The target is the Hpt protein from Sediminispirochaeta.

Target sequence, possibly a single domain: MRCMETIIHFDAAESALRLDRETLLMLLDAFFSTREDYIKPIKGAIESRDAEALRSEAHRLKGAANNLRVTKIGTLAQTLEKSSSDADPSLLLSTLEQIEVSFSAGEKELSVLKSEV

Starting nanobody, numbered sequentially along the chain: QVQLVESGGGLVQAGDSLRLSCAASGLTISDYSMGWFRQAPGREREFVASITRSGITFYGTDSVKGRFAISRDNAKNTMYLQMNSLKPEDTAVYYCAALRRISRGGYEFYWGQGTQVTVSS

Co-folded model of the target and the binder:
């Protein structure tokens, strides 16, 4: 059985950013190691029912993820960004959980990329 | 123990220049690719510049190219970021990073603690 969806589209990121492998690994490590800088504000916005903050924080995550071609996280962030102001908080938290799972899966992929030689 | 310590930040006016330093201890930078990143409040951490062990350089955005120059002085175990023609949008905490491939197919990766650069108009 094949693995599920790829989180880090490494070749696409390398091509789009015109960076060598080691520099791209630095960028990816920065993104994944600071995951709580994205997750905490999003969760806080959902729990406080602050639709404006949610849209803003989700937009920020979407931009960072898509720039690095971490597109699953970018797509999930877009779902939060486009959510209606009266969306059910439990549905929003379910989407955030998928983001958290995707961060964890991406961290495993990054560990493999760092170990390749 | 490995430490990367940034210095040279501060408050300056638009158009000024600054040189940031990243002094390493516990590692020999000639074995590492080195990089500079920056993060403004409420913003994602942004790639600024990197330099390979052989001295090949990369820069993040067009607004950085031509204004910033990364360099390394292996004898002093220190990496630099020369920042010219500073703009208010360059205001951020600047972090250095070090990365190397290890013989067992993995990488070592270290971050510094950051230095604040503030550019007033």

All structures and binding outcomes here are computed predictions, and none has been tested by experiment.

## Mutant 1: position 33

With arginine in place of the binder's Ser33, in CDR1, predicted affinity increases. The serine hydrogen-bonds to the target's Glu22 and rests against it. Arginine stays against Glu22, forms salt bridges with it and Asp20, and hydrogen-bonds to Thr23. Elsewhere, the binder loses hydrogen bonds from Ser50 to Thr23 and from Tyr107 to Arg21, along with Phe58's contact with Asp20. A long, positive side chain among acidic residues probably outweighs these losses. This mutant becomes the reference.

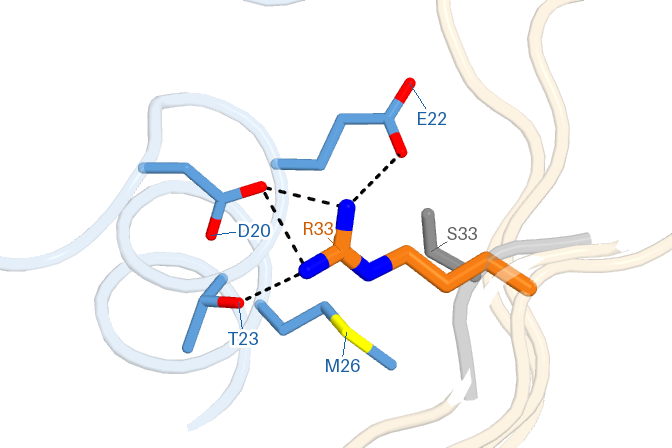
Arginine in place of Ser33, with the old side chain gray, the new one orange, and the target's Asp20, Glu22, Thr23 and Met26 blue. Each close-up shows one of several predicted models, with close polar atoms joined by dashes; the text follows the consensus of the predictions, so the two can differ.

## Mutant 2: position 109

Tyrosine in place of the binder's Phe109, in CDR3, weakens the modelled interaction. Phenylalanine lies against the target's Leu25, Met26 and Lys114. Tyrosine keeps these neighbors and adds Asp29, while the binder's Phe37 reaches Thr23, so the contacts alone do not explain the decline. The added hydroxyl may be costly to bury in a largely nonpolar spot. Phe109 stays.

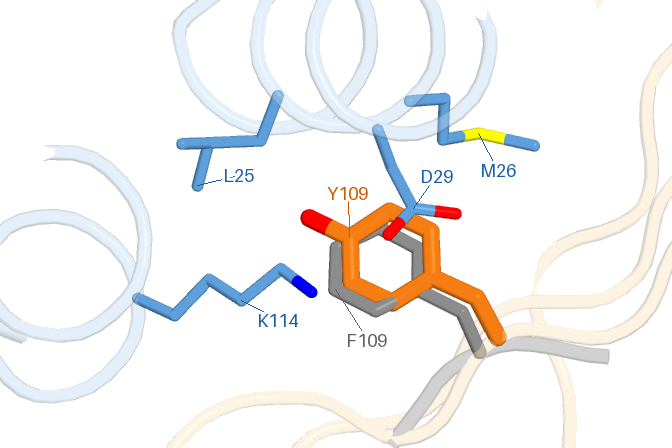
Tyrosine in place of Phe109, beside the target's Leu25, Met26, Asp29 and Lys114.

## Mutant 3: position 107

Phenylalanine in place of the binder's Tyr107, also in CDR3, makes the design far less likely to bind, by the model. The tyrosine sits against the target's Glu22, Leu25 and Lys114, with a hydrogen bond between its backbone and that of Lys114. The mutant yields no reliable complex. Those contacts do not show why the hydroxyl should matter so much, although the charged surroundings may favor a polar tip. The mutation is dropped.

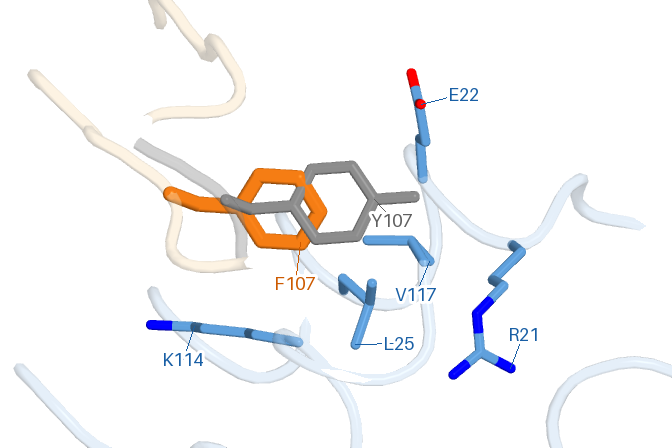
Phenylalanine in place of Tyr107, near the target's Arg21, Glu22, Leu25 and Lys114.

## Mutant 4: position 33

Threonine in place of the binder's Arg33 leaves predicted affinity about the same. Arginine's salt bridges and its hydrogen bond to the target's Thr23 disappear, but threonine hydrogen-bonds to Glu22 and touches both it and Met26. The framework contacts also shift: the binder's Gln39 gains a hydrogen bond to Asp37, for example, while Phe47 leaves Leu19. A small polar residue seems workable here, perhaps helped by that rearrangement. The reference keeps Arg33.

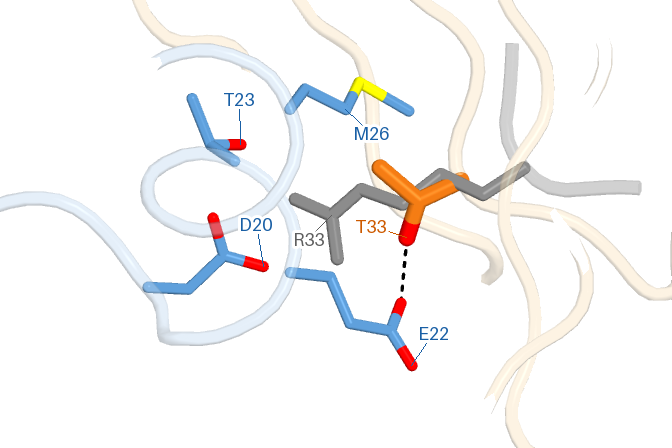
Threonine in place of Arg33, with the target's Asp20, Glu22, Thr23 and Met26.

## Mutant 5: position 107

Arginine in place of the binder's Tyr107 is predicted to be helpful. Like tyrosine, it lies along the target's Glu22 and Leu25, but it also forms a salt bridge with Glu22 and hydrogen-bonds to the backbone at Lys114 and Glu116. The binder's Arg33 gives up its own bridge to Glu22, and Phe37 gains contact with Thr23. The new polar bonds appear to outweigh any repulsion from the target's nearby Arg21. The reference now carries both Arg33 and Arg107.

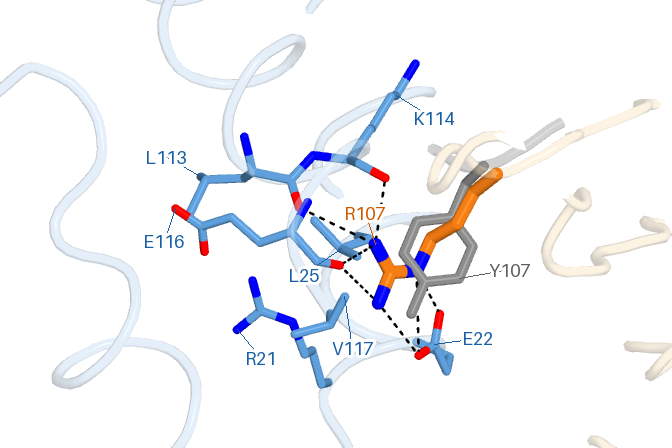
Arginine in place of Tyr107, among target residues including Arg21, Glu22, Leu25, Lys114 and Glu116.

## Mutant 6: position 33

With aspartate in place of the binder's Arg33, the design is expected to be a much weaker binder. In the reference, arginine pairs with the target's Asp20 and hydrogen-bonds to Thr23. The model cannot place the mutant with any certainty. Reversing the charge would remove the salt bridge and set a carboxylate near Asp20 and Glu22, a likely source of repulsion. Arg33 is retained.

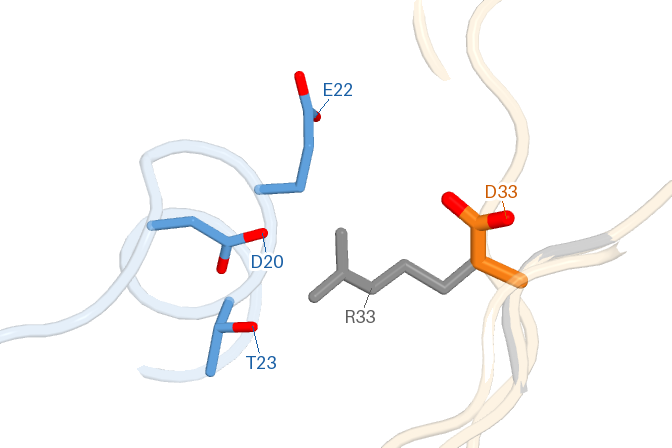
Aspartate in place of Arg33, overlaid on the reference pose beside the target's Asp20, Glu22 and Thr23.

## Mutant 7: position 109

Predicted affinity decreases sharply with valine in place of the binder's Phe109. The ring now spans the target's Leu25, Met26, Asp29 and Lys114, whereas the valine mutant has no dependable binding geometry. Valine is also hydrophobic, but it is short and branched, and probably cannot cover the same surface. The reference is unchanged.

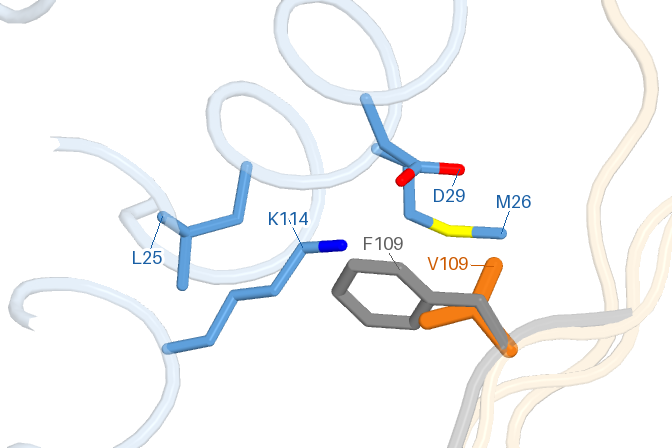
Valine in place of Phe109, overlaid on the reference pose with the target's Leu25, Met26, Asp29 and Lys114.

## Mutant 8: position 98

Aspartate in place of the binder's Ala98, near the start of CDR3, is predicted to be very harmful. Alanine only grazes the target's Met26, yet the mutant gives no convincing complex. So slight a contact explains little. A larger, charged side chain may be poorly accommodated beside methionine, or may disturb the base of the loop. Ala98 remains.

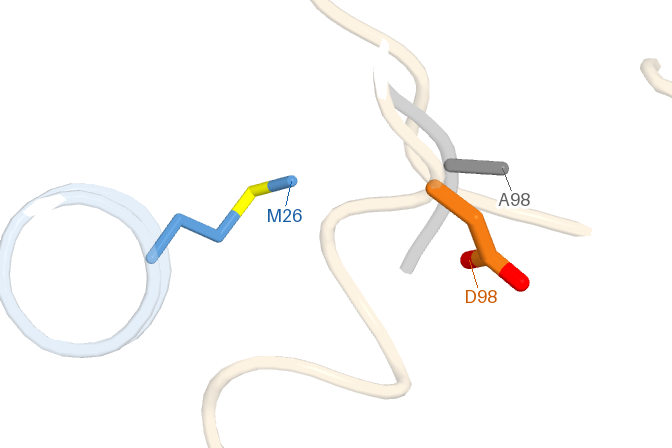
Aspartate in place of Ala98, overlaid on the reference pose near the target's Met26.

## Mutant 9: position 33

The modelled interaction gets much weaker with isoleucine in place of the binder's Arg33. Isoleucine can replace neither the salt bridge to the target's Asp20 nor the hydrogen bond to Thr23, and no trustworthy arrangement emerges. Threonine, similarly branched, was tolerated in an earlier reference, which suggests that the ability to hydrogen-bond matters here. The mutation is discarded.

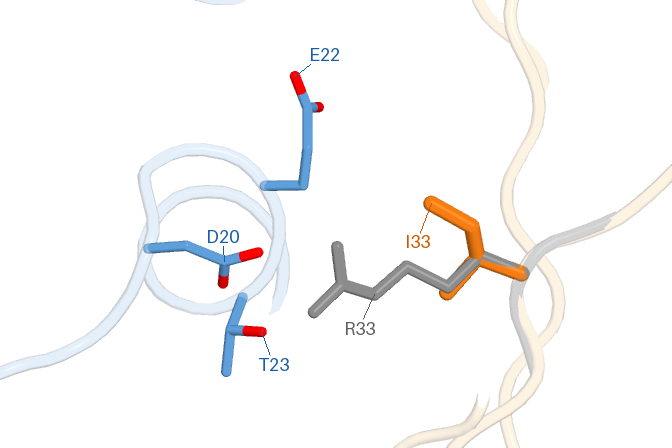
Isoleucine in place of Arg33, overlaid on the reference pose with the target's Asp20, Glu22 and Thr23.

## Mutant 10: position 99

Tyrosine in place of the binder's Leu99, in CDR3, makes the design more likely to bind, by the model. Leucine rests against the target's Glu22 and Met26. Tyrosine preserves both contacts and adds a hydrogen bond to Thr23, while the binder's Arg101 comes to touch Val117. The ring plausibly does leucine's nonpolar work while bringing a hydroxyl within reach of a partner. Tyr99 joins Arg33 and Arg107 in the reference.

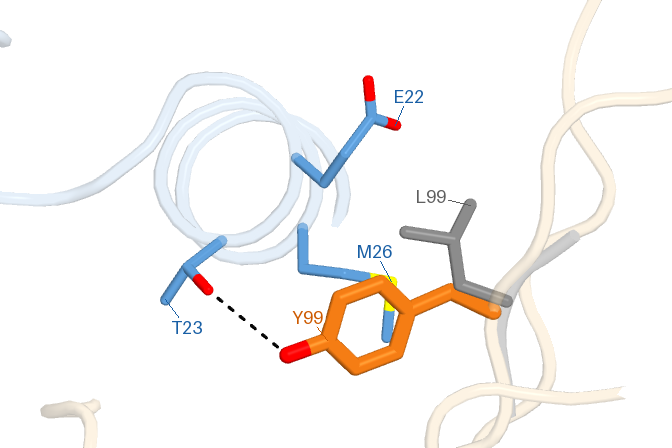
Tyrosine in place of Leu99, with the target's Glu22, Thr23 and Met26.

## Mutant 11: position 33

Tyrosine in place of the binder's Arg33 greatly decreases predicted affinity. The reference's links from this position to the target's Asp20 and Thr23 give way to a complex too uncertain to interpret. Tyrosine can hydrogen-bond, so that ability alone is apparently insufficient. Its rigid, uncharged ring may fit badly where a small hydroxyl-bearing residue or a flexible arginine can settle. Arg33 stays.

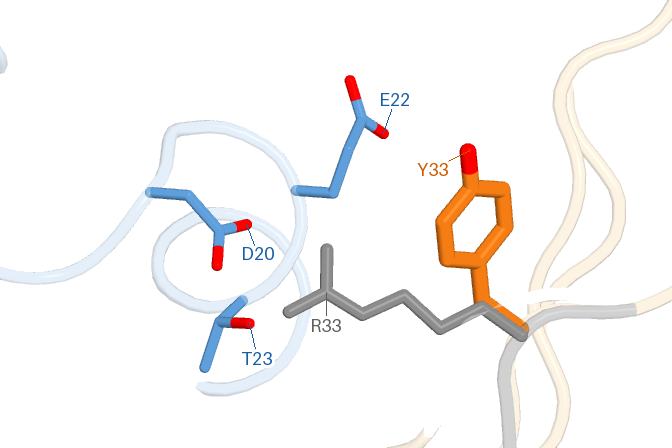
Tyrosine in place of Arg33, overlaid on the reference pose near the target's Asp20, Glu22 and Thr23.

## Mutant 12: position 107

Restoring tyrosine in place of the binder's Arg107 is expected to give a far weaker binder. Arginine at this stage forms a salt bridge with the target's Glu22, touches Leu25, and hydrogen-bonds to the backbone of Leu113, Lys114 and Glu116. The mutant finds no credible placement. Tyr107 did support a complex when the binder still had Leu99, so the effect of a residue seems to depend on the rest of the loop. The reference keeps Arg107.

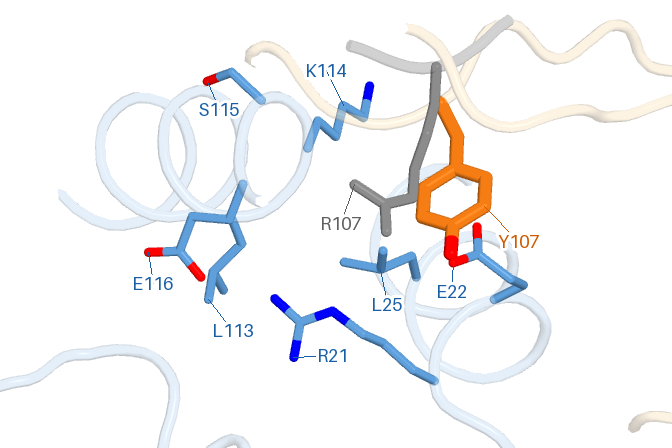
Tyrosine in place of Arg107, overlaid on the reference pose among target residues including Glu22, Leu113, Lys114 and Glu116.

## Mutant 13: position 109

With serine in place of the binder's Phe109, the design is much less likely to bind, by the model. The ring's contacts with the target's Leu25, Met26, Asp29 and Lys114 have no counterpart, because the mutant's position on the target is unresolved. Serine is small and polar, and would probably leave this patch uncovered. Phe109 is kept.

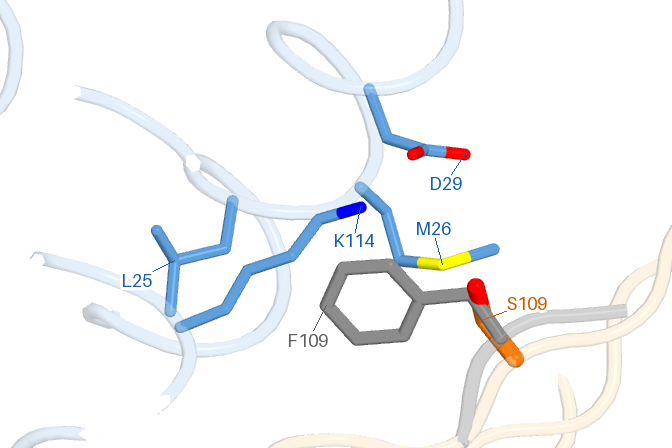
Serine in place of Phe109, overlaid on the reference pose with the target's Leu25, Met26, Asp29 and Lys114.

## Mutant 14: position 106

Tyrosine in place of the binder's Gly106, in CDR3, is predicted to be harmful. Glycine brushes the target's Lys114 and Ser115, and tyrosine, for all its size, only skims Lys114. Contact with the target's Val117 passes from the binder's Arg101 to Arg104. This exchange suggests that the loop shifts without gaining anything useful from the ring. The mutation is not carried forward.

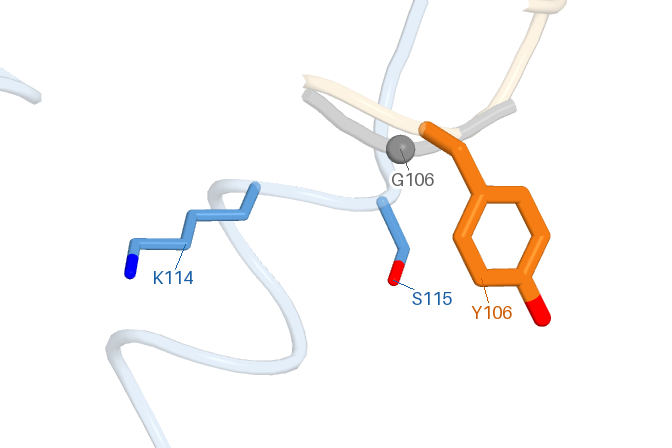
Tyrosine in place of Gly106, near the target's Lys114 and Ser115.

## Mutant 15: position 106

Alanine in place of the binder's Gly106 decreases predicted affinity. Both residues make only glancing contact with the target's Lys114 and Ser115, so the interface offers no clear explanation. Glycine can adopt backbone angles that even a methyl group disfavors, and the loop may need that freedom next to Arg107. Gly106 remains.

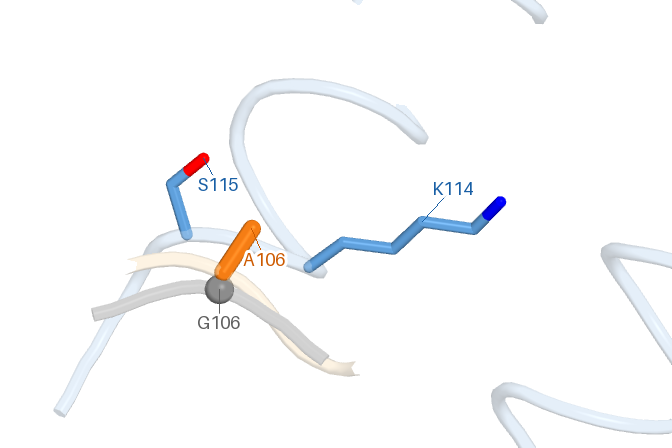
Alanine in place of Gly106, beside the target's Lys114 and Ser115.

## Mutant 16: position 110

When the binder has aspartate in place of Tyr110, at the end of CDR3, the modelled interaction becomes far weaker. Tyrosine has only marginal contact with the target's Met26, too little to account for the mutant's lack of a well-defined complex. The ring may instead support the loop that presents the neighboring Phe109. The reference stands.

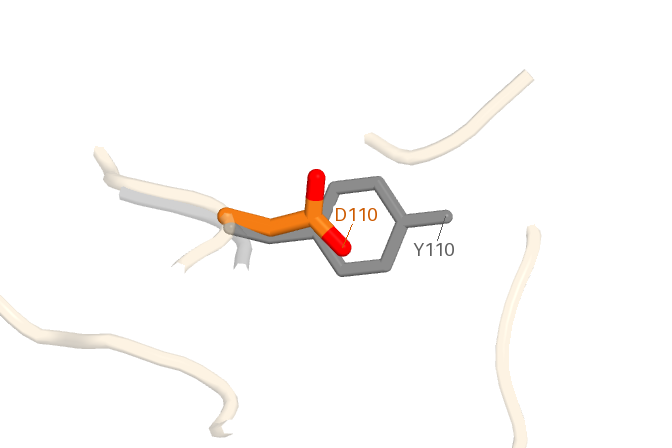
Aspartate in place of Tyr110, overlaid on the reference pose, with no target residue near enough to draw.

## Mutant 17: position 107

Valine in place of the binder's Arg107 is predicted to be severely harmful. Arginine stretches between the target's Glu22 and the backbone around Lys114, whereas the mutant cannot be positioned reliably. Valine has neither the reach nor the side-chain hydrogen-bond donors to join these regions, which probably explains the loss. Arg107 is retained.

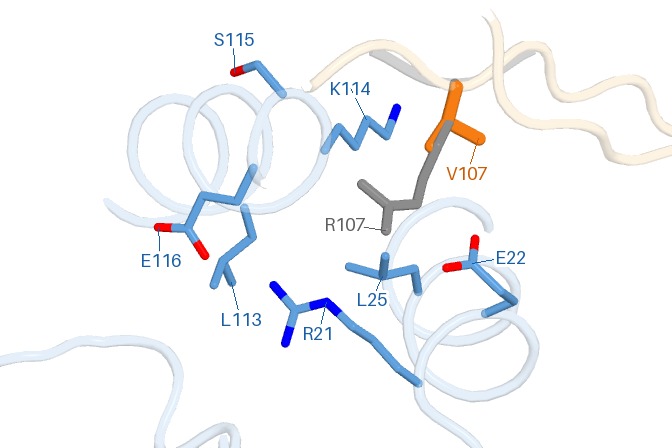
Valine in place of Arg107, overlaid on the reference pose among target residues including Glu22, Leu25, Lys114 and Glu116.

## Mutant 18: position 106

A much weaker binder is expected with arginine in place of the binder's Gly106. Glycine's light touch on the target's Lys114 and Ser115 is lost, and arginine finds no lasting partner. As with alanine and tyrosine, a side chain may strain the loop, and a positive charge near the target's Lys114 could add to the cost. Gly106 stays.

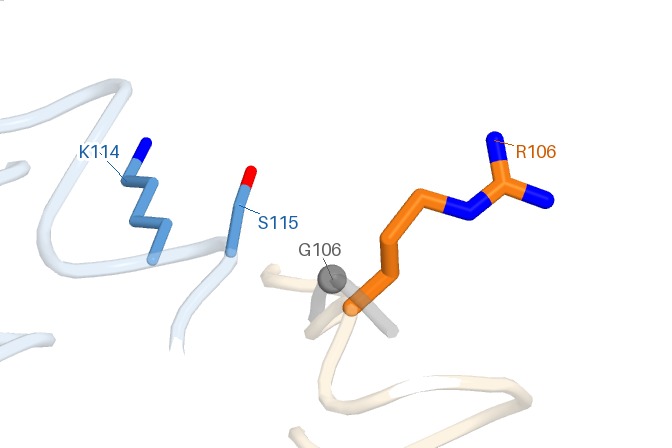
Arginine in place of Gly106, with the target's Lys114 and Ser115.

## Mutant 19: position 105

Serine in place of the binder's Gly105, in CDR3, makes the design less likely to bind, by the model. Glycine just reaches the target's Ser115, while serine makes no consistent contact. The binder's Arg107 gains a main-chain hydrogen bond with Lys114, so the contacts do not readily explain the decline. Reduced loop flexibility is one possibility. The mutation is set aside.

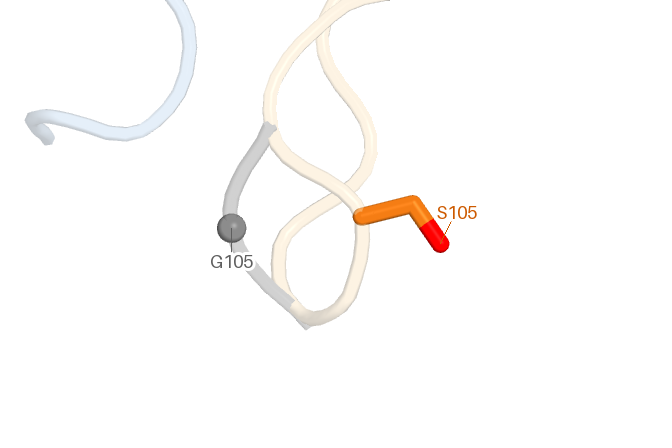
Serine in place of Gly105, with the earlier binder overlaid on the new pose and no target residue near enough to draw.

## What the predictions favor

The best design is mutant 10, which carries Arg33, Tyr99 and Arg107. It is expected to be a much stronger binder than the starting nanobody, although its modelled interface is only moderately certain.

Final sequence: QVQLVESGGGLVQAGDSLRLSCAASGLTISDYRMGWFRQAPGREREFVASITRSGITFYGTDSVKGRFAISRDNAKNTMYLQMNSLKPEDTAVYYCAAYRRISRGGREFYWGQGTQVTVSS

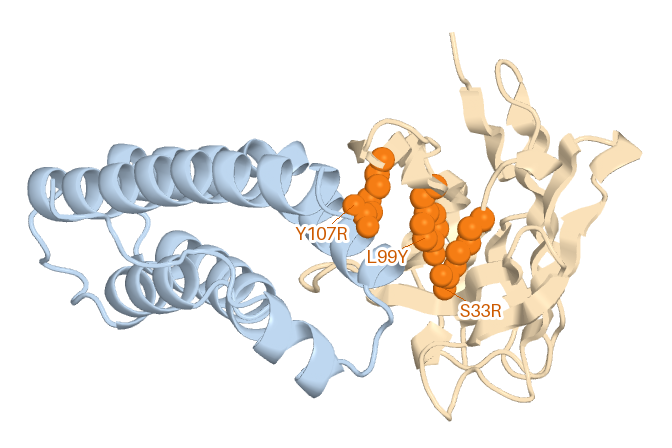
The final complex, with the target pale blue, the binder pale orange, and the side chains that differ from the start as orange spheres.

The predictions favor a binder that combines positive charge near the target's Asp20 and Glu22 with aromatic cover around Leu25 and Met26. At binder position 33, arginine pairs with Asp20 and bonds to Thr23, and threonine did about as well in an earlier design. Position 107 favors arginine, which links Glu22 to the backbone of Leu113, Lys114 and Glu116. Position 99 favors tyrosine, resting on Met26 and bonding to Thr23, while position 109 prefers plain phenylalanine.

The binder's framework completes the modelled interface. Phe37, Arg45, Phe47 and Trp111 together cover the target's Leu19, Thr23, Met26, Leu27 and Ala30, with hydrogen bonds from Trp111 to Asp29 and from Glu44 to Asn67. These positions were not mutated, so their preferences are untested.

The predictions argue against aspartate at binder positions 33, 98 and 110, isoleucine or tyrosine at 33, phenylalanine, valine or a return to tyrosine at 107, and smaller or hydroxyl-bearing residues at 109. They also favor leaving Gly105 and Gly106 alone, since even residues that hardly meet the target may shape the loop that does.